Designing a minibinder for a bacterial peptidase

The target is a bacterial peptidase, or possibly one domain of it. Its site is a group of strands flanked by helices, and the 65-residue starting binder lays its own strands alongside them.

Target sequence: MSRSGLQAASIVGDAVRAVYDRDHKALSEFGIDFNCSFILGGQIRGEPCRLFQIYAAGNFIESQSECPYFQIGESKYGKPILDRVVRRGTPLDEAVKCVLISMDSTLKSNISVGMPLDLLVYKTDDLAVSRFVSINDDDAYFAHIRSRWGALLREAFHELPEPDWSQMDPERSRPIFDRHIRSMDQ

Starting binder: MDDDADDDIRFFLLINNDGSADIMLRDDDELVILSSRRTDLYRIEFDDDDDDKLRLRPIDRRRRR

This is the structural model for those sequences.
Amino acid sequence: MSRSGLQAASIVGDAVRAVYDRDHKALSEFGIDFNCSFILGGQIRGEPCRLFQIYAAGNFIESQSECPYFQIGESKYGKPILDRVVRRGTPLDEAVKCVLISMDSTLKSNISVGMPLDLLVYKTDDLAVSRFVSINDDDAYFAHIRSRWGALLREAFHELPEPDWSQMDPERSRPIFDRHIRSMDQ
Amino acid sequence: MDDDADDDIRFFLLINNDGSADIMLRDDDELVILSSRRTDLYRIEFDDDDDDKLRLRPIDRRRRR
Repeated sequence: MSRSGLQAASIVGDAVRAVYDRDHKALSEFGIDFNCSFILGGQIRGEPCRLFQIYAAGNFIESQSECPYFQIGESKYGKPILDRVVRRGTPLDEAVKCVLISMDSTLKSNISVGMPLDLLVYKTDDLAVSRFVSINDDDAYFAHIRSRWGALLREAFHELPEPDWSQMDPERSRPIFDRHIRSMDQ
Repeated sequence: MDDDADDDIRFFLLINNDGSADIMLRDDDELVILSSRRTDLYRIEFDDDDDDKLRLRPIDRRRRR
């Protein structure tokens, strides 16, 4: 029946909208905001994988190649990491590492988000779940990369120079080092 | 056996529950999904005979009611 990823997203969006239309009056009378988001990803045989974010009103957007991911829920703590690392063509192992580090940031910052984490990998054309892993507090790999990430961030912070307050007085300034110019260039 | 509706289609749906943090990313060769413990992750079945019907199937993992 569904012939394309757009048709799949539209069918899901219509179902979401139907639930919203049925229930929203009752929820509104109790002051409850039916404000859900959904992420839909998958494949039709012979077509590429597609990824959509779907909203309670039934509308949806598709991911773009410059930003090939969506988040729902508590996203603000992990998004800076995703934005700096993930791009089209990111290898699987790097993508897995990135989403785990992004989630570590979220776990550290939001008490409502917790373990275990469920990791699912779907490889194009498998037409089945390719790998499913439940990651808990004693997972050795996750513990290792979380620790290394924290240590490396502290090292990077240490390498940045402190301000040179003498350059804040233009009438008495010594020549300004190129670091402000390089920051503006890159 | 688990999915007799349509073997040519595989879609996964993340539904946000309170207190979750979820990500799905796509590349040319794969999807990667990471969900926190309060997220509902489903495999979707579409009904070939009725465009208005879909079913949500849990992923074969520990489930909560």

All structures and changes in binding here are computed, and none has been measured. Each variant is compared with the parent, the best design so far. Replacements are always in the binder, and the residues they contact are the target's.

1. D8N/D22N/I33A/R37P alters D8, which forms a salt bridge with target R45, and D22, I33 and R37, whose backbones pair with target I72, L120 and P116. Is this variant predicted to bind more strongly or more weakly than the parent? More weakly. N8 trades the salt bridge for a hydrogen bond, and N22 keeps its contacts. A33 stops packing against L120 and P37 loses its backbone bond, either of which could be the cost.

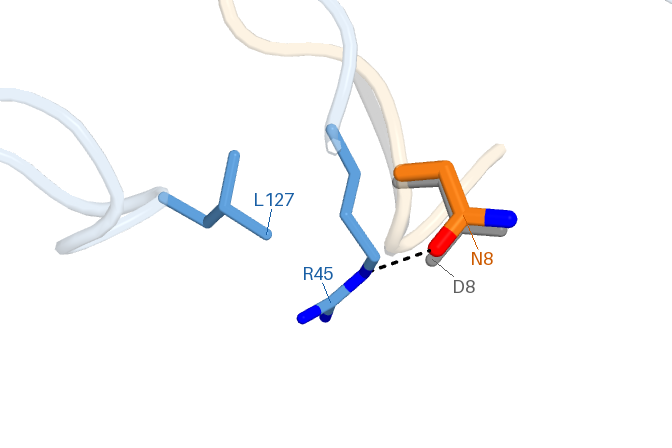
D8N near target R45 and L127, with the old side chain gray, the new one orange and target residues blue. The close-ups each come from a single predicted structure, whose polar contacts are dashed; a bond that most other predictions lack is treated as absent in the text.

2. F12H/S20R changes a ring resting on target L120, Y122 and V129 and a serine backbone-paired with target E74. Which way is affinity predicted to move? Down. R20 reaches S102 and T106, but H12 gives up L120 and V129. The smaller, polar ring probably suits that hydrophobic patch poorly.

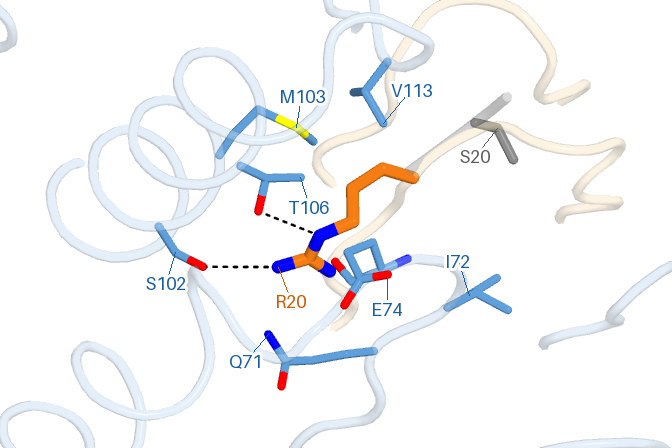
S20R among target E74, S102, M103 and T106.

3. I23V/T39S shortens I23, which lies against target Q71, L82 and V99, and T39, which has no lasting contact. Is modelled binding tighter or looser? Tighter, and this becomes the parent. V23 exchanges L82 for Y69, while S39 stays off the target. Valine may fit between the strands more easily, though it is not tested alone.

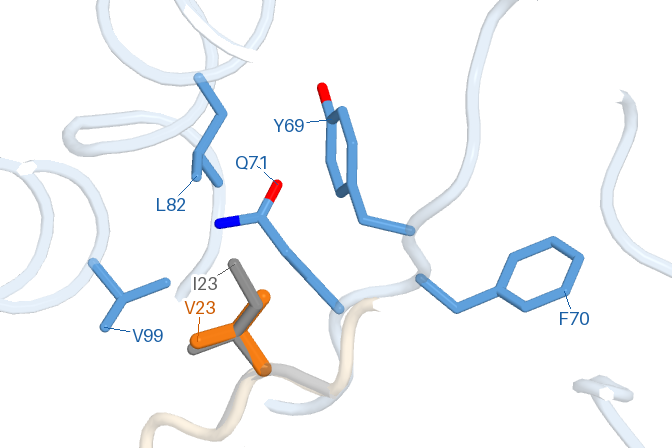
I23V beside target Y69, Q71, L82 and V99.

4. L14I/D50E alters L14, which pairs with and leans on target I39, and D50, which has no steady partner. Does it damage the interface? No, predicted binding holds and the parent stays. I14 keeps both interactions and E50 finds none, as might be expected of conservative replacements.

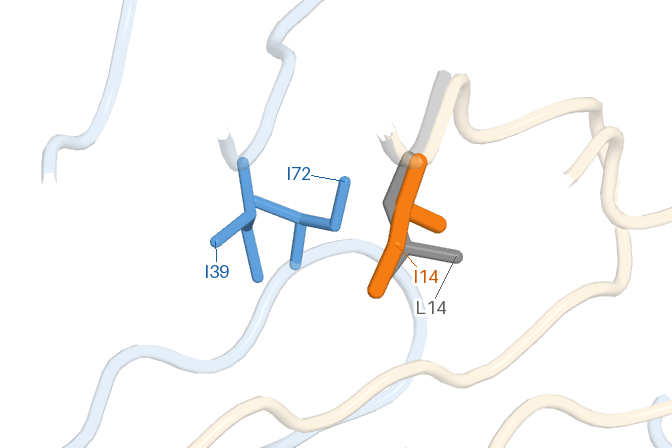
L14I next to target I39 and I72.

5. D8N/L25I/L31V/L34I changes the salt bridge to target R45 and three leucines: L25 on target Y69 and A95, L31 on G41 and Y122, and L34 on V99, L100, M103, L117 and L119. Is predicted binding impaired? Yes, severely. N8 hydrogen-bonds to R45, V31 packs only on C49, and I34 loses L119. I25 takes up contacts that belonged to binder R26, suggesting that the strand has slipped.

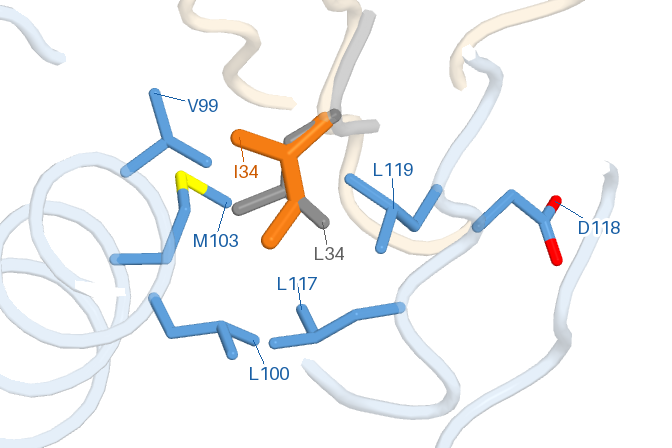
L34I among target V99, L100, M103, L117 and L119.

6. R10I/L14W/S20K/M24S replaces R10 on target Y122 and L127, L14 on I39, S20 paired with E74, and M24, which covers I39, G41 and L51 and pairs with F70. Is the variant expected to be stronger or weaker? Much weaker. I10 loses a hydrogen bond to L127, W14 turns toward I72, and K20 loses its pairing. S24 touches only Y69, probably leaving a hydrophobic space unfilled.

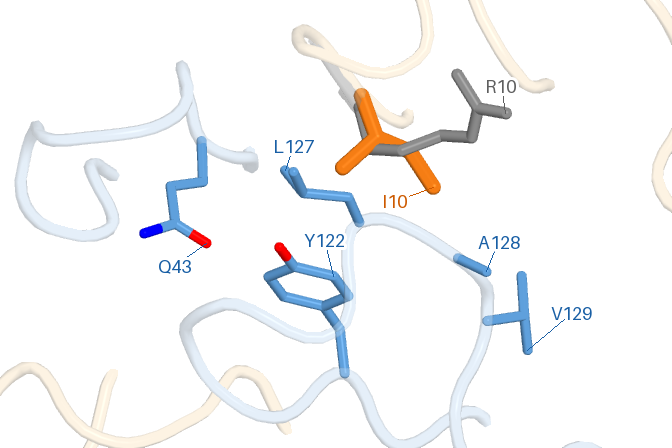
R10I near target Q43, Y122, L127 and A128.

7. S20T/M24V/I33F/S36I again changes S20 and M24, at target E74 and I39/G41/L51, along with I33 on target L120 and S36 on M103. In which direction does predicted affinity shift? Downward. F33 and I36 add contacts, but V24 loses G41, T20 only grazes the target, and binder R37 loses its backbone bonds. The extra bulk may disturb the pairing.

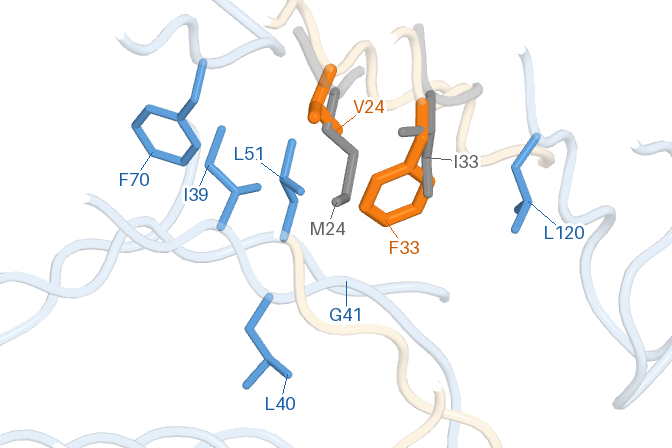
M24V and I33F around target I39, G41, L51 and L120.

8. V23L/R26W/E30L alters V23 on target Y69, Q71 and V99, R26 along C49, R50 and L51, and E30 on L92 and K123. Is binding predicted to tighten or loosen? It loosens greatly. L23 adds L82, but W26 loses arginine's hydrogen bond to S63 and L30 merely brushes Y122. Leucine may be a poor substitute for a long, flexible side chain at 30.

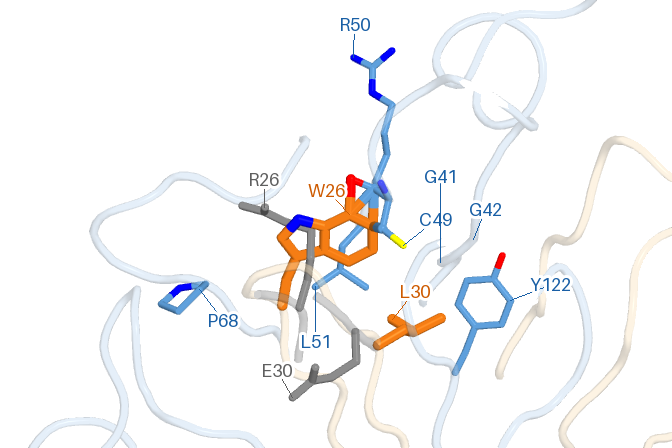
R26W and E30L near target C49, R50, L51 and Y122.

9. L14I/R26F/L54F/R64M changes L14 on target I39, R26 on C49 through L51, L54 on I11 and V12, and the unengaged R64. Does the interface suffer? No, computed binding is about level, so the parent is kept. F26 loses R50 and S63, while I14 adds I72, F54 adds A15 and M64 finds V129. Gains and losses may cancel.

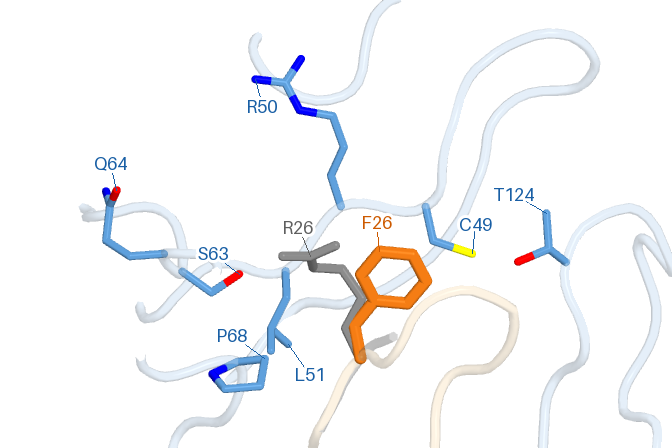
R26F beside target C49, R50, L51 and S63.

10. L25D/E30M/R63M replaces L25 on target Y69 and A95, E30 on L92 and K123, and R63, which has no regular contact. Is modelled binding impaired? Yes. M30 keeps its partners and M63 reaches V129, but D25 moves to L51 and P68. Isoleucine shifted similarly, so this position may need leucine's shape as well as its hydrophobicity.

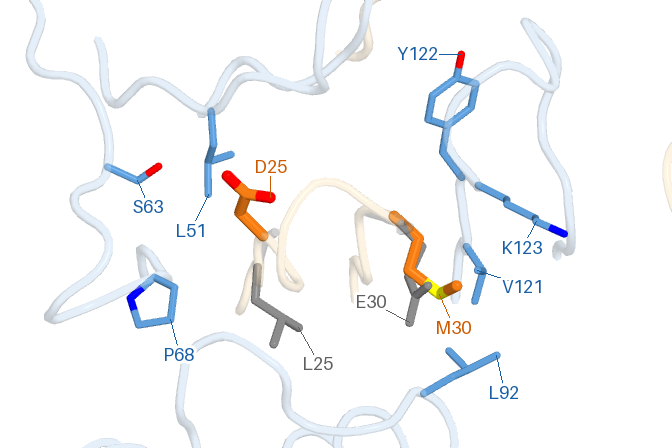
L25D and E30M with target L51, P68, L92 and K123.

11. S20N/A21R/D28F alters S20, paired with target E74, A21, set against E74, M103 and V113, and D28, bonded to R88 and T124. Is the predicted result a stronger or weaker binder? Weaker. N20 keeps its pairing and R21 adds hydrogen bonds to Q71, S102 and T106, while F28 loses both the salt bridge and the T124 bond. That loss, or crowding by arginine, may outweigh the additions.

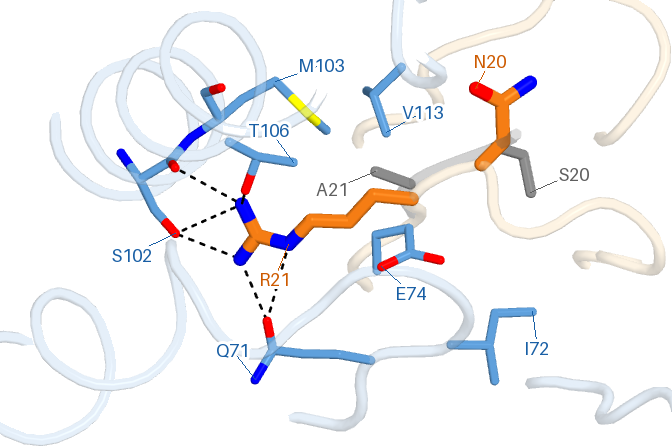
A21R and S20N near target Q71, E74, S102 and T106.

12. D22N/D51N/R64H changes D22 on target I72, D51 in a salt bridge with R3, and the unengaged R64. Where does predicted affinity go? Up, making this the new parent. N22 adds a hydrogen bond to the I72 backbone, N51 bonds to R3 and touches M1, and H64 settles on V129 and F132. Asparagine can donate hydrogen bonds where aspartate cannot, which may help, but the credit cannot be divided.

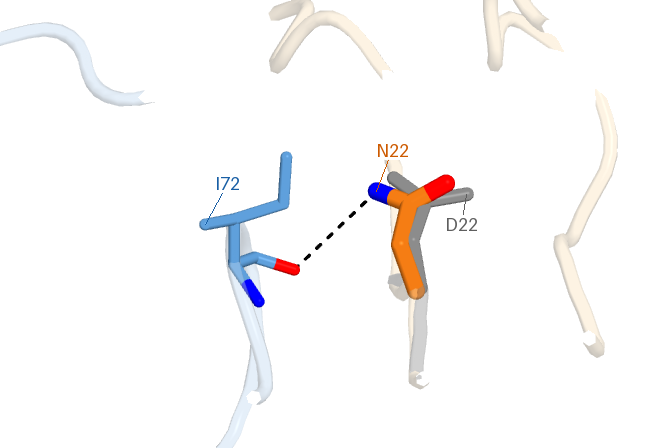
D22N against target I72.

13. F11Y/G19L/L41F/F46S replaces F11 on target A8 and L40 through Q43, G19 just touching S112 and V113, L41 grazing L120, and F46 on R3, A8 and I11. Does the modelled complex become tighter or looser? Far looser. F41 gains contacts and L19 only skims the surface, but Y11 leaves A8 and S46 loses hold altogether. Uncovering the target's first helix is a plausible cause.

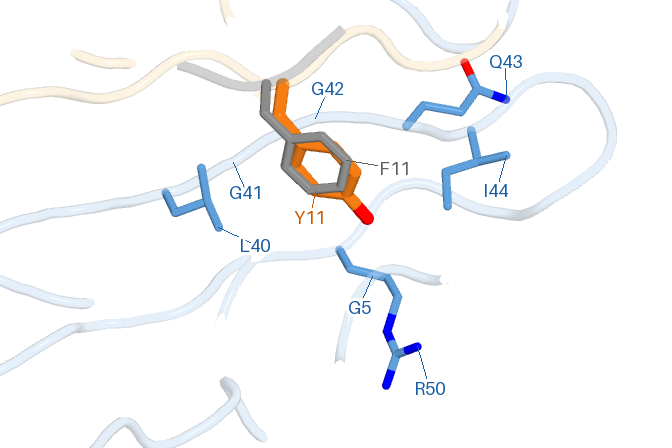
F11Y near target G5 and L40 through I44.

14. I33P/L34I/S35V/R37P alters L34, near target V99 and M103, and three residues whose backbones pair with the target: I33 with L120, S35 with D118, and R37 with G114 and P116. Is the interface damaged? Yes, predicted binding suffers badly. No reliable bound arrangement emerges, so new contacts cannot be described. Proline lacks the amide hydrogen used in strand pairing, making the prolines likely suspects.

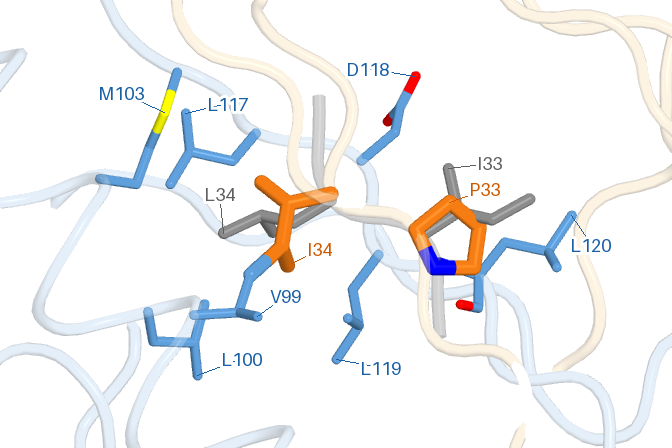
L34I and I33P with target V99, M103 and L117 through L120.

15. I15P/L31V changes I15 on target F38 and L31 on G41, C49 and Y122. Is binding expected to be impaired? Yes. P15 still touches F38, while V31 keeps its backbone pairing but stops packing on G41 and Y122. Valine again appears too short, although a proline in the strand could also contribute.

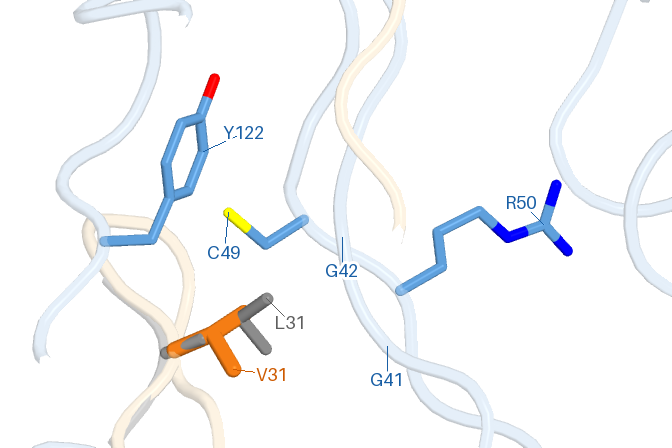
L31V near target G41, C49 and Y122.

16. L14F/A21G/E30L/L54I replaces L14 on target I39, A21 on E74, M103 and V113, E30 on L92 and K123, and L54 on I11 and V12. Is this predicted to be stronger or weaker than the parent? Much weaker. F14 adds I72 and I54 trades I11 for A15. G21 loses its packing and takes over the pairing of binder N22, while L30 assumes contacts held by binder L31. Both strands seem to slip out of register.

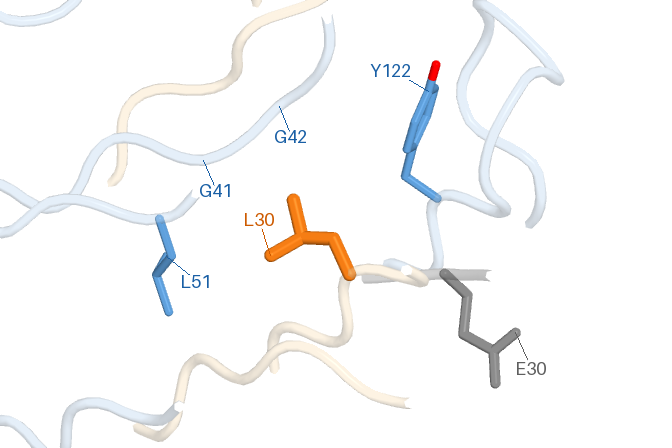
E30L near target G41, L51 and Y122, with the old binder laid onto the new pose.

17. D8N/N16E/D27L/L34I alters D8 at target R45, N16 at I72 and G73, D27 lightly touching C49, G89 and T90, and L34 on the patch around V99 and L117. Which way does computed affinity move? Up, and this becomes the parent. L27 packs on L92 and A95, E16 bonds to the S37 backbone, N8 hydrogen-bonds to R45, and I34 loses L119. The new hydrophobic contact is a plausible source of the gain. D8N and L34I, both seen in weaker variants, are evidently tolerated here.

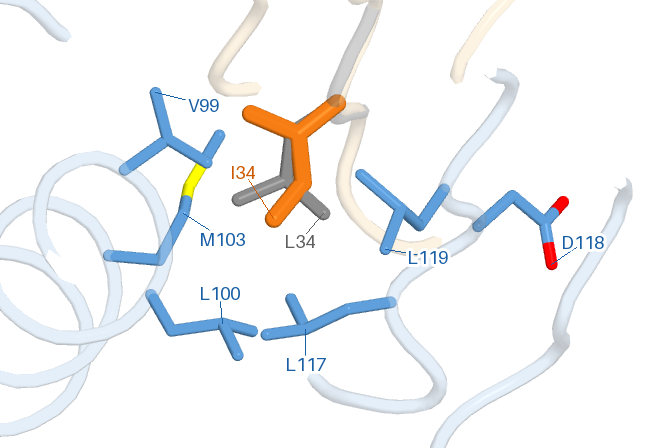
L34I beside target V99, L100, M103 and L117.

18. N8D/E16A/E30Q changes N8, hydrogen-bonded to target R45, E16, bonded to S37, and E30 on L92 and K123. Is predicted binding tighter or looser? Neither, really, so the parent stays. D8 restores the salt bridge, A16 touches only I72, and Q30 keeps its contacts. None of these charges seems decisive, though effects could offset one another.

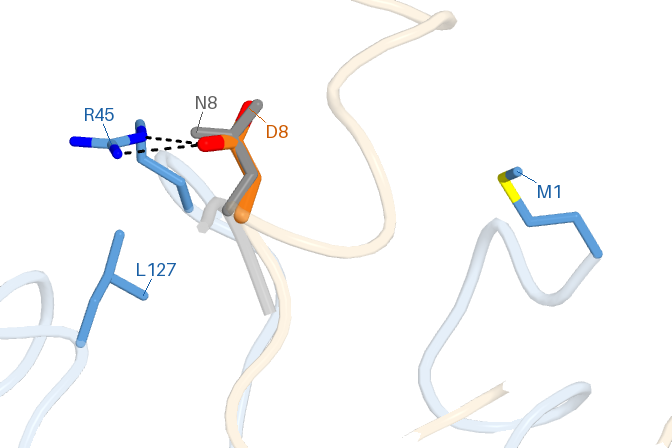
N8D near target M1, R45 and L127.

The best design is variant 17, which carries D8N/N16E/D22N/I23V/D27L/L34I/T39S/D51N/R64H. It is predicted to bind far better than the starting binder, with a confidently modelled interface.

Final binder: MDDDADDNIRFFLLIENDGSANVMLRLDDELVIISSRRSDLYRIEFDDDDNDKLRLRPIDRRRHR

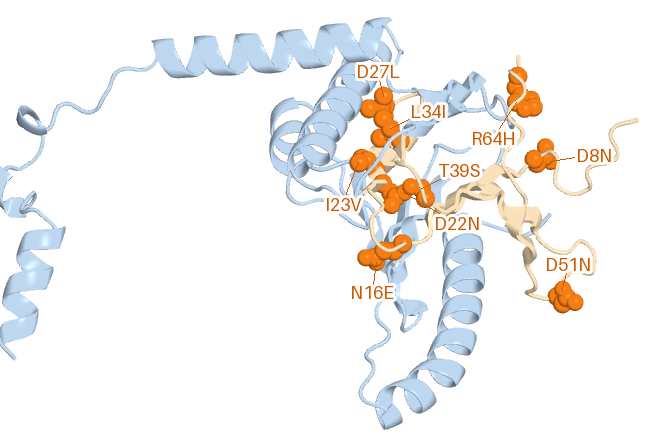
The final complex, with the target pale blue, the binder pale orange and side chains that differ from the start as orange spheres.

What does this target want from a binder? The predictions favor three strands held in register: binder positions 10 to 14 along target Q43 to I39, 22 to 26 along I72 to P68, and 31 to 35 along Y122 to D118.

They also favor hydrophobic side chains of the right size: phenylalanine at binder 11, 12 and 46, valine at 23, methionine at 24, leucine at 25, 27 and 31, and isoleucine at 33. Leucine or isoleucine serves at 14 and 34. Small residues are preferred at 20 and 21, asparagine at 22 and 51 and histidine at 64 accompany a gain, and 8, 16 and 30 tolerate some polar alternatives.

The predictions argue against prolines in or beside the paired strands, shortening the side chains that cover hydrophobic patches, leucine at 30, and adding bulk merely to gain contacts. Because every variant combines replacements, these preferences remain inferences.